Mutations in a nanobody modelled against a DUF2007 domain-containing protein

The target was a DUF2007 domain-containing protein, or possibly one domain of it, from a candidate division KSB1 bacterium: MRQKQVVVGKFDNAFEAEIAKGHLAAAGIDASILKDDGGGMFPSLQQTAGVQLVVAETQEKEARAILQEKSILT

The starting binder was a 124-residue nanobody (VHH): QVQLVESGGGSVQAGGSLRLSCAASGSISSLNAMAWFRQAPGKGREGVAVIQVRTYYRDAVKGRFTISQDNAKNTLYLQMNSLKPEDTAMYYCAADKSILFGRRYLSSRYYDYWGQGTQVTVSS

Co-folded model of the target and the binder:
């Protein structure tokens, strides 16, 4: 069943996003990393969003709380 | 939907002070990062100060500018002291729902919501 996804984190690079994804996975939250590449189709804005981490909308609140806690520690 | 409205801009002599306000309305409980940006004529939009969990400042304004937030009113402030002519710019309030990581806090490309700006002019 496909669920609506929301962006919960934005990162300078994929390595930082993978670390954050791992933290969410440890809490049982399935997250995906999206890169702002040619598939994003915003060439006039020169890759406006960077590297993004998305989760199902139903897990947004828990995911944001976990990521906010981890951003303090880093 | 989030709406941001800046106020408090104006003209001031060098060495003076101004306080900018940004009123956020709409779905503001989902906001995480808030920031001030500025853009002088012919230049790119540059980050000035950001508040997420901690505050973050562009080096050129450290010690002179203070970003703060009124929890009861969802209002963002920028207290600007010891103003210099090079601080002359259109100042914009910006916000984003996601958690921002790394050193890109001051990059305009990471913020989804923007006000229309308020002009600050500092004369020598």

The site centred on a target strand running from Val7 to Phe11, the adjoining Asp12, and a helix carrying Arg64, Leu67 and Gln68, with Ser71 and Ile72 just beyond. The binder engaged it mainly through CDR3, where Ile99 and Phe101 formed backbone hydrogen bonds with the strand and Asp96 and Asp112 formed salt bridges with target Lys10. Numbering is sequential along each chain and follows no antibody scheme.

All structures and binding effects described here were computed, and none was measured. Each design was built on, and compared with, the best so far, termed the incumbent. Every mutation was in the binder.

The first design, p.Phe101Asp, had lower predicted binding than the starting nanobody. Phe101 had packed against target Phe11, Leu67 and Ser71 while its backbone bonded to Lys10. The aspartate variant could not be placed reliably on the target, plausibly because a short, charged side chain suited this largely nonpolar patch poorly.

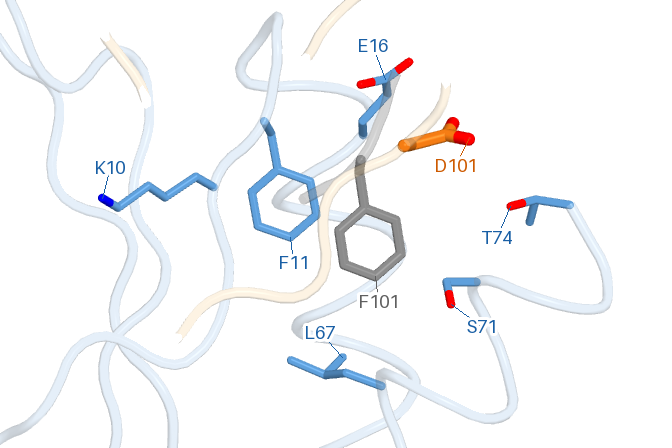
Close-up of p.Phe101Asp laid onto the earlier pose, with the old side chain gray, the new one orange and target residues, including Phe11, Leu67 and Ser71, blue. The close-ups each come from a single predicted structure, whose polar contacts are dashed; the text goes by what most predictions agree on, which may be fewer bonds.

The pair p.Ser30Asn/p.Ser98Asn was predicted to reduce affinity. In CDR1, the backbone of Ser30 had hydrogen-bonded to target Arg64, while Ser98 in CDR3 had lain against the strand from Val7 to Lys10. No dependable pose emerged. Asparagine may have been too large beside the strand, although the two mutations were not separated.

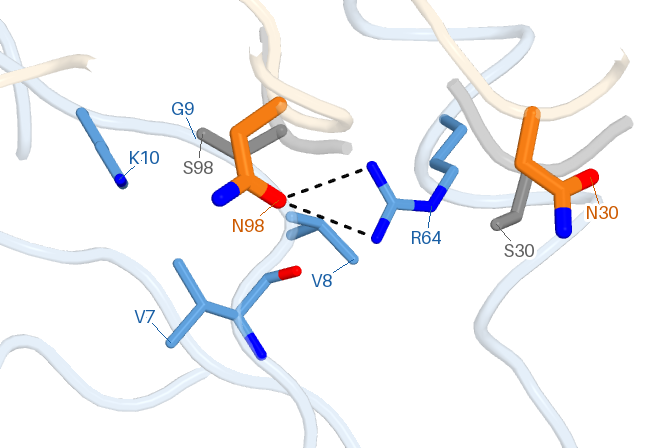
The p.Ser30Asn/p.Ser98Asn mutations with target Val7 to Lys10 and Arg64.

Introducing p.Ser98Leu/p.Arg104Lys weakened modelled binding. Arg104 had packed on target Asp12 and formed a salt bridge with it, and the variant's position on the target was uncertain. Lysine kept the charge but not arginine's broad hydrogen-bonding group, and leucine added bulk against the strand. Either could have contributed.

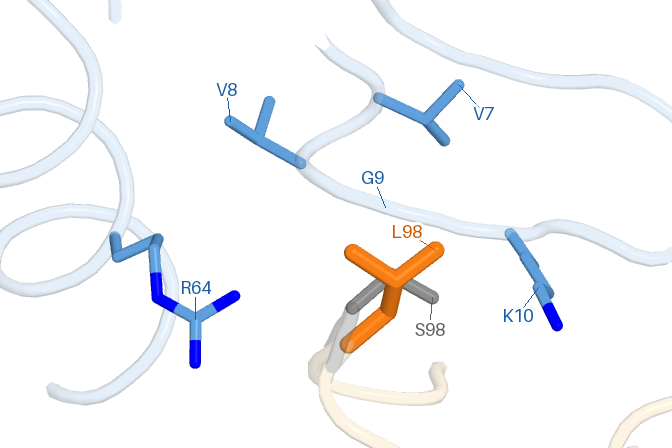
The p.Ser98Leu mutation with target Val7 to Lys10 and Arg64.

With p.Leu100Ile/p.Phe101Leu/p.Arg103Asn, the complex was expected to form less readily. These CDR3 positions had supplied packing on target Lys10, the aromatic contact with Phe11 and Leu67, and a backbone hydrogen bond to Asp12, respectively. No convincing arrangement was obtained. Loss of the ring at 101 was one possible cause among the three changes.

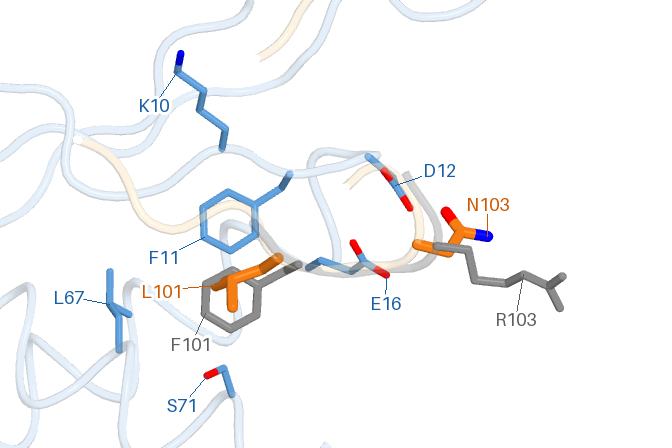
The p.Phe101Leu and p.Arg103Asn mutations with target Lys10, Phe11, Asp12 and Leu67.

For p.Ser98Ala, predicted binding rose, and this design became the incumbent. Alanine kept serine's packing along target Val7 to Lys10. Elsewhere, binder Asp96 gained packing on Lys10 and Arg109 gained a salt bridge with Asp12, while Arg103 lost its backbone bond to Asp12. A methyl group probably suited the close fit against the strand better than a hydroxyl-bearing side chain, which is costly to bury without a partner.

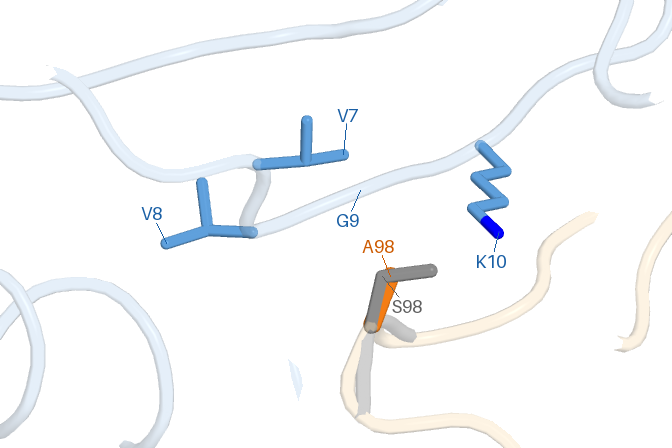
The p.Ser98Ala mutation with target Val7, Val8, Gly9 and Lys10.

The combination p.Arg54Gly/p.Ala98Asn/p.Leu100Tyr was computed to be strongly affinity-reducing. Arg54 in CDR2 had only grazed target Ile72, whereas Ala98 and Leu100 had packed directly on the strand. The variant had no well-defined pose. Crowding by the larger residues at 98 and 100 was a reasonable explanation, but neither was isolated.

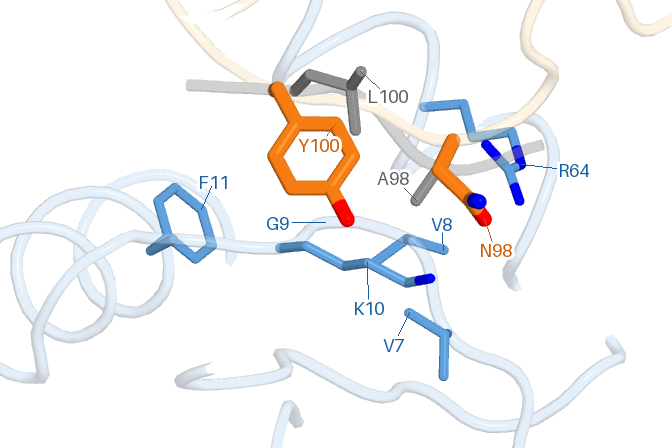
The p.Ala98Asn and p.Leu100Tyr mutations with target Val7 to Phe11 and Arg64.

The p.Ile99Val/p.Arg103Ser design strengthened predicted binding and replaced the incumbent, carrying Ala98 forward. Valine preserved the backbone bonds to target Val8 and Lys10 and the packing on Leu67 and Gln68. Arg103 had made no persistent contact, and serine only brushed Asp12. Binder Asp96 lost its packing on Lys10, Lys97 its backbone bond to Arg64, and Arg109 its salt bridge with Asp12. The contacts did not explain the gain, and neither mutation could be credited alone.

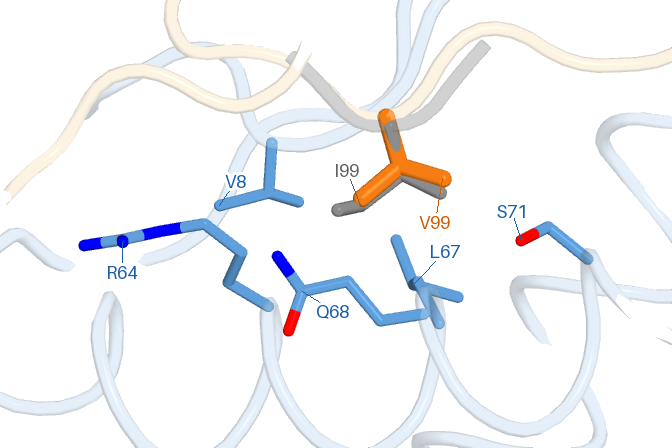
The p.Ile99Val mutation with target Val8, Arg64, Leu67 and Gln68.

After p.Arg54Asn/p.Val99Phe, the complex was expected to form far less readily. Phe99 retained valine's backbone bonds and helix packing and also reached target Arg64, to which binder Lys97 regained its backbone bond. However, position 54 lost its slight contact with Ile72, and binder Asn32 lost a hydrogen bond to Gln68. The ring may have disturbed the fit against the helix despite touching more of it, although Asn54 could also have been responsible.

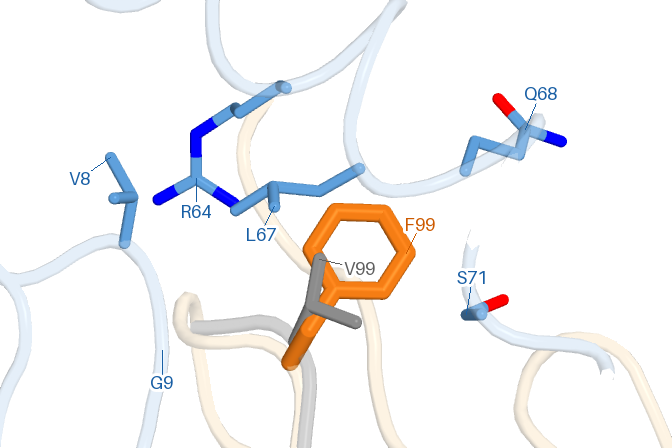
The p.Val99Phe mutation with target Val8, Arg64, Leu67 and Gln68.

With p.Ala98Thr alone, predicted binding fell sharply. Alanine's snug contact with target Val7 to Lys10 gave way to an unresolved pose. Threonine branches close to the backbone and carries a hydroxyl, so the result suggested little room for added bulk here.

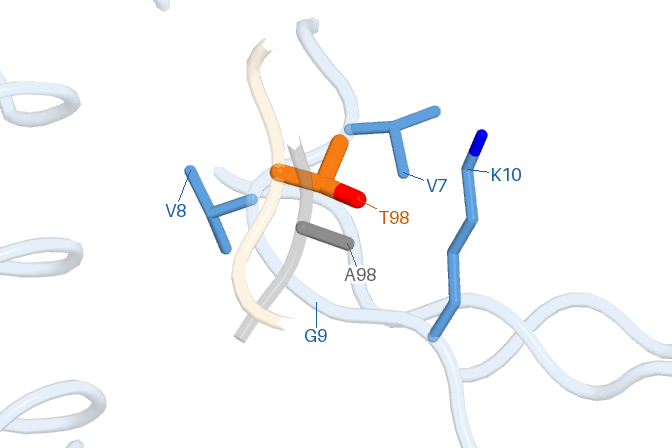
The p.Ala98Thr mutation with target Val7 to Lys10.

The p.Lys97Arg mutation was predicted to be roughly affinity-neutral and was not retained. Lys97 in CDR3 had made only marginal contact with target Arg64. Arginine formed a salt bridge with Glu60 on the helix, and binder Asp96 regained packing on Lys10. The new charge pair brought no clear benefit, perhaps because it had to compete with water.

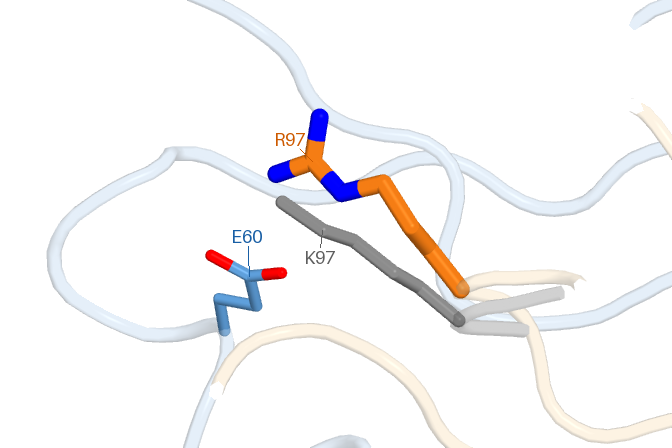
The p.Lys97Arg mutation with target Glu60.

Substituting p.Phe101Pro greatly weakened modelled binding. No trustworthy pose remained to replace the phenylalanine's packing on target Phe11, Leu67 and Ser71 and its backbone bond with Lys10. Proline lacks both an aromatic ring and an amide hydrogen, and it constrains the backbone, so it probably compromised packing and strand pairing together.

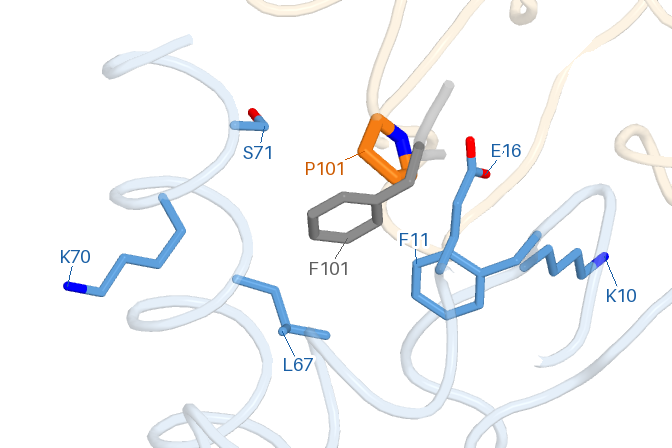
The p.Phe101Pro mutation with target Lys10, Phe11, Leu67 and Ser71.

A binder carrying p.Leu100Glu was expected to form the complex much less readily. Leu100 had packed on target Lys10, and the glutamate variant found no settled placement. Although an acid beside a lysine might look attractive, binder Asp96 and Asp112 already lay by that charge. Leucine may instead have been valuable for covering the lysine's hydrocarbon stem.

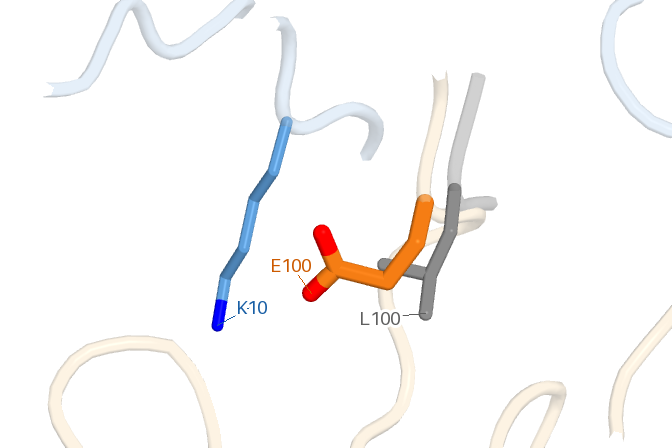
The p.Leu100Glu mutation with target Lys10.

For p.Val99Tyr/p.Leu100Trp/p.Ser103Gly, computed binding dropped steeply. Val99 had bonded to the target strand and packed on Leu67 and Gln68, Leu100 had rested on Lys10, and Ser103 had lightly contacted Asp12. The modelled complex was unreliable. Adjacent large aromatics might have crowded the paired segment, and glycine might have loosened the loop.

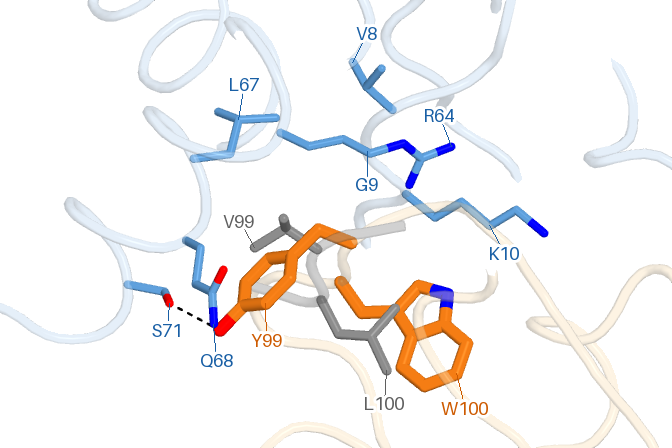
The p.Val99Tyr and p.Leu100Trp mutations with target Val8, Lys10, Leu67 and Gln68.

The p.Ser30Arg/p.Asp96Glu/p.Val99Leu design was predicted to be affinity-reducing. Arg30 exchanged serine's faint contact with target Arg64 for a salt bridge with Glu60. Glu96 kept the salt bridge with Lys10 and added packing, and Leu99 reproduced valine's contacts. Binder Lys97 also gained a backbone bond to Arg64, and Phe101 reached Gly9. Against this, binder Asn32 lost its bond to Gln68 and Val53 its packing on Ile72, losses in CDR1 and CDR2 that may have outweighed the additions.

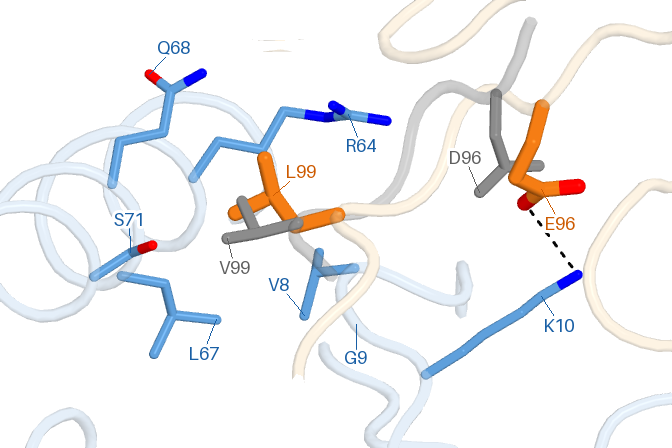
The p.Asp96Glu and p.Val99Leu mutations with target Val8, Lys10, Leu67 and Gln68.

The single mutation p.Ala98Gly markedly weakened predicted binding. Without the methyl group that had packed along target Val7 to Lys10, the binder could not be positioned with confidence. Glycine probably left a gap and made the backbone more flexible. Together with the threonine result, this pointed to a narrow size preference.

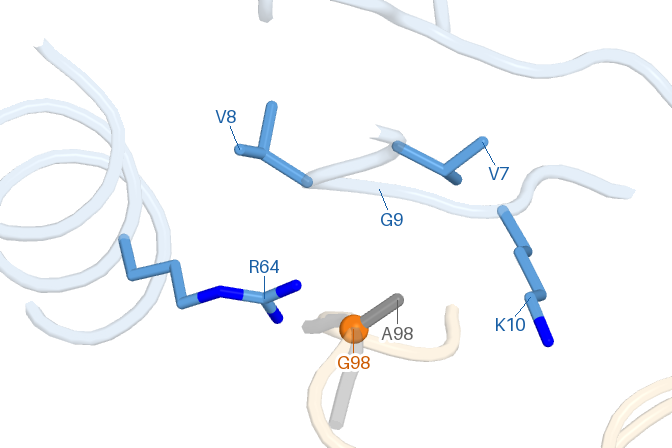
The p.Ala98Gly mutation with target Val7 to Lys10 and Arg64.

On introducing p.Ser30Glu/p.Tyr56Phe/p.Leu100Arg, the complex was expected to form far less readily. Ser30 had been at the fringe of target Arg64, Tyr56 in CDR2 had lacked a stable contact, and Leu100 had packed on Lys10. No credible pose was found. Repulsion between binder Arg100 and target Lys10, or binder Glu30 and target Glu60, was possible but unproven.

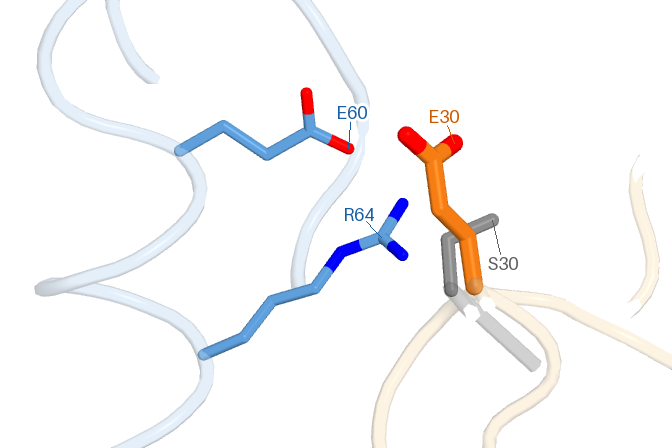
The p.Ser30Glu mutation with target Glu60 and Arg64.

With p.Ser30Gly/p.Ala98Leu/p.Gly102Phe, predicted binding was greatly reduced. Ser30 had only skimmed target Arg64, and Gly102 in CDR3 had just reached Asp12 and Glu16, while Ala98 had packed on the strand. The pose became indeterminate. Leucine at 98 fitted the pattern of poorly tolerated bulk, although replacing Gly102 could also have distorted the loop.

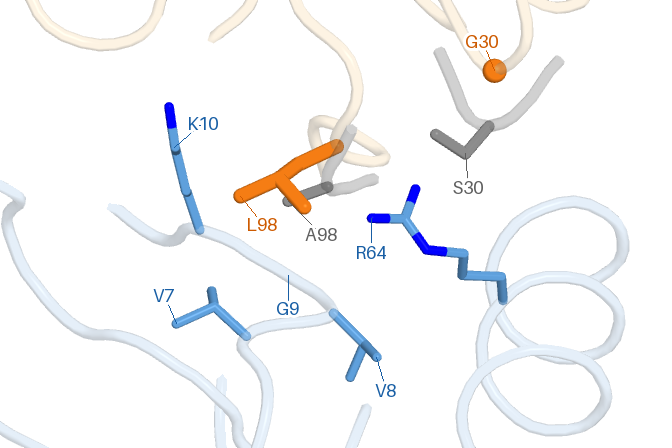
The p.Ser30Gly and p.Ala98Leu mutations with target Val7 to Lys10 and Arg64.

The CDR3 combination p.Lys97Arg/p.Tyr105Trp/p.Arg109Gly was predicted to be strongly affinity-enhancing and became the incumbent. Arg97, replacing a lysine that had scarcely reached target Arg64, formed a salt bridge with Glu60 and a backbone bond to Arg64. Tyr105 had made no lasting contact, but the larger tryptophan packed on target Leu73 and hydrogen-bonded to the backbone of Thr74. Gly109 gave up arginine's packing on Gln47 and Thr48 and its bond to the Thr48 backbone.

Elsewhere, binder Gln52 and the Leu100 backbone gained hydrogen bonds to target Ser71, Tyr56 packed on Leu73, and Val53 left Ile72. These shifts suggested closer engagement of the target's C-terminal tail. Because Arg97 alone had been roughly neutral, the gain probably involved Trp105, Gly109 or the combination, but their contributions were not separated.

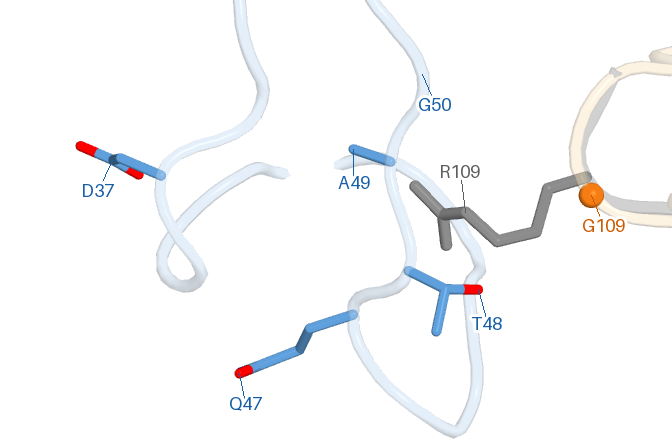
The p.Arg109Gly mutation with target Asp37 and Gln47 to Gly50.

This design was the best overall, with a confidently modelled interface and far stronger predicted binding than the starting nanobody. It carried p.Lys97Arg/p.Ala98 ancestry through the three accepted steps, amounting to p.Lys97Arg/p.Ser98Ala/p.Ile99Val/p.Arg103Ser/p.Tyr105Trp/p.Arg109Gly: QVQLVESGGGSVQAGGSLRLSCAASGSISSLNAMAWFRQAPGKGREGVAVIQVRTYYRDAVKGRFTISQDNAKNTLYLQMNSLKPEDTAMYYCAADRAVLFGSRWLSSGYYDYWGQGTQVTVSS

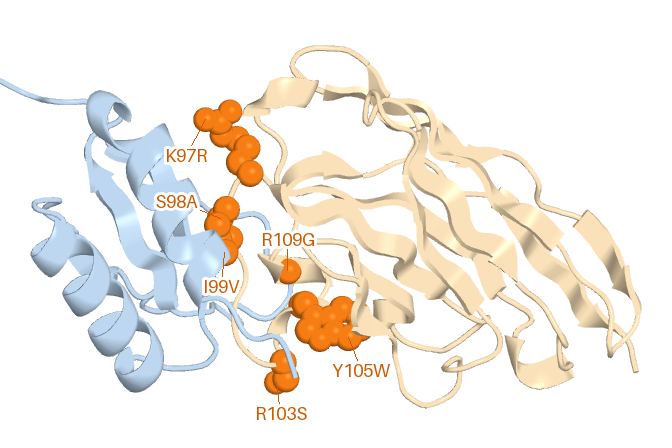
The whole final complex, with the target pale blue, the binder pale orange and side chains differing from the start as orange spheres.

For this target, the predictions favored a CDR3 that paired backbone to backbone with target Val8 and Lys10, with binder positions 98 to 101 carrying the core of the interface. Position 98 preferred alanine, which outperformed serine, threonine and glycine. The best design had a compact valine at 99 against target Leu67 and Gln68, a nonpolar leucine at 100 over Lys10, and an aromatic phenylalanine at 101 against Phe11 and Leu67.

Around this core, the favored model placed binder Asp96, Asp112 and Tyr110 at target Lys10, and binder Ser103 and Arg104 at target Asp12. It also engaged the tail from Ser71 to Thr74 through binder Trp105, the Gly102 backbone, and Gln52, Arg54 and Tyr56 of CDR2. Most of these peripheral contacts were not tested individually.

The predictions disfavored added bulk or glycine at 98, glutamate at 100, and aspartate or proline at 101. Larger residues at 99 and other replacements at 100 also accompanied poorer predicted binding, though only in combinations. A salt bridge to target Glu60 was not enough by itself to improve modelled affinity, and added contacts were an unreliable guide to a better design.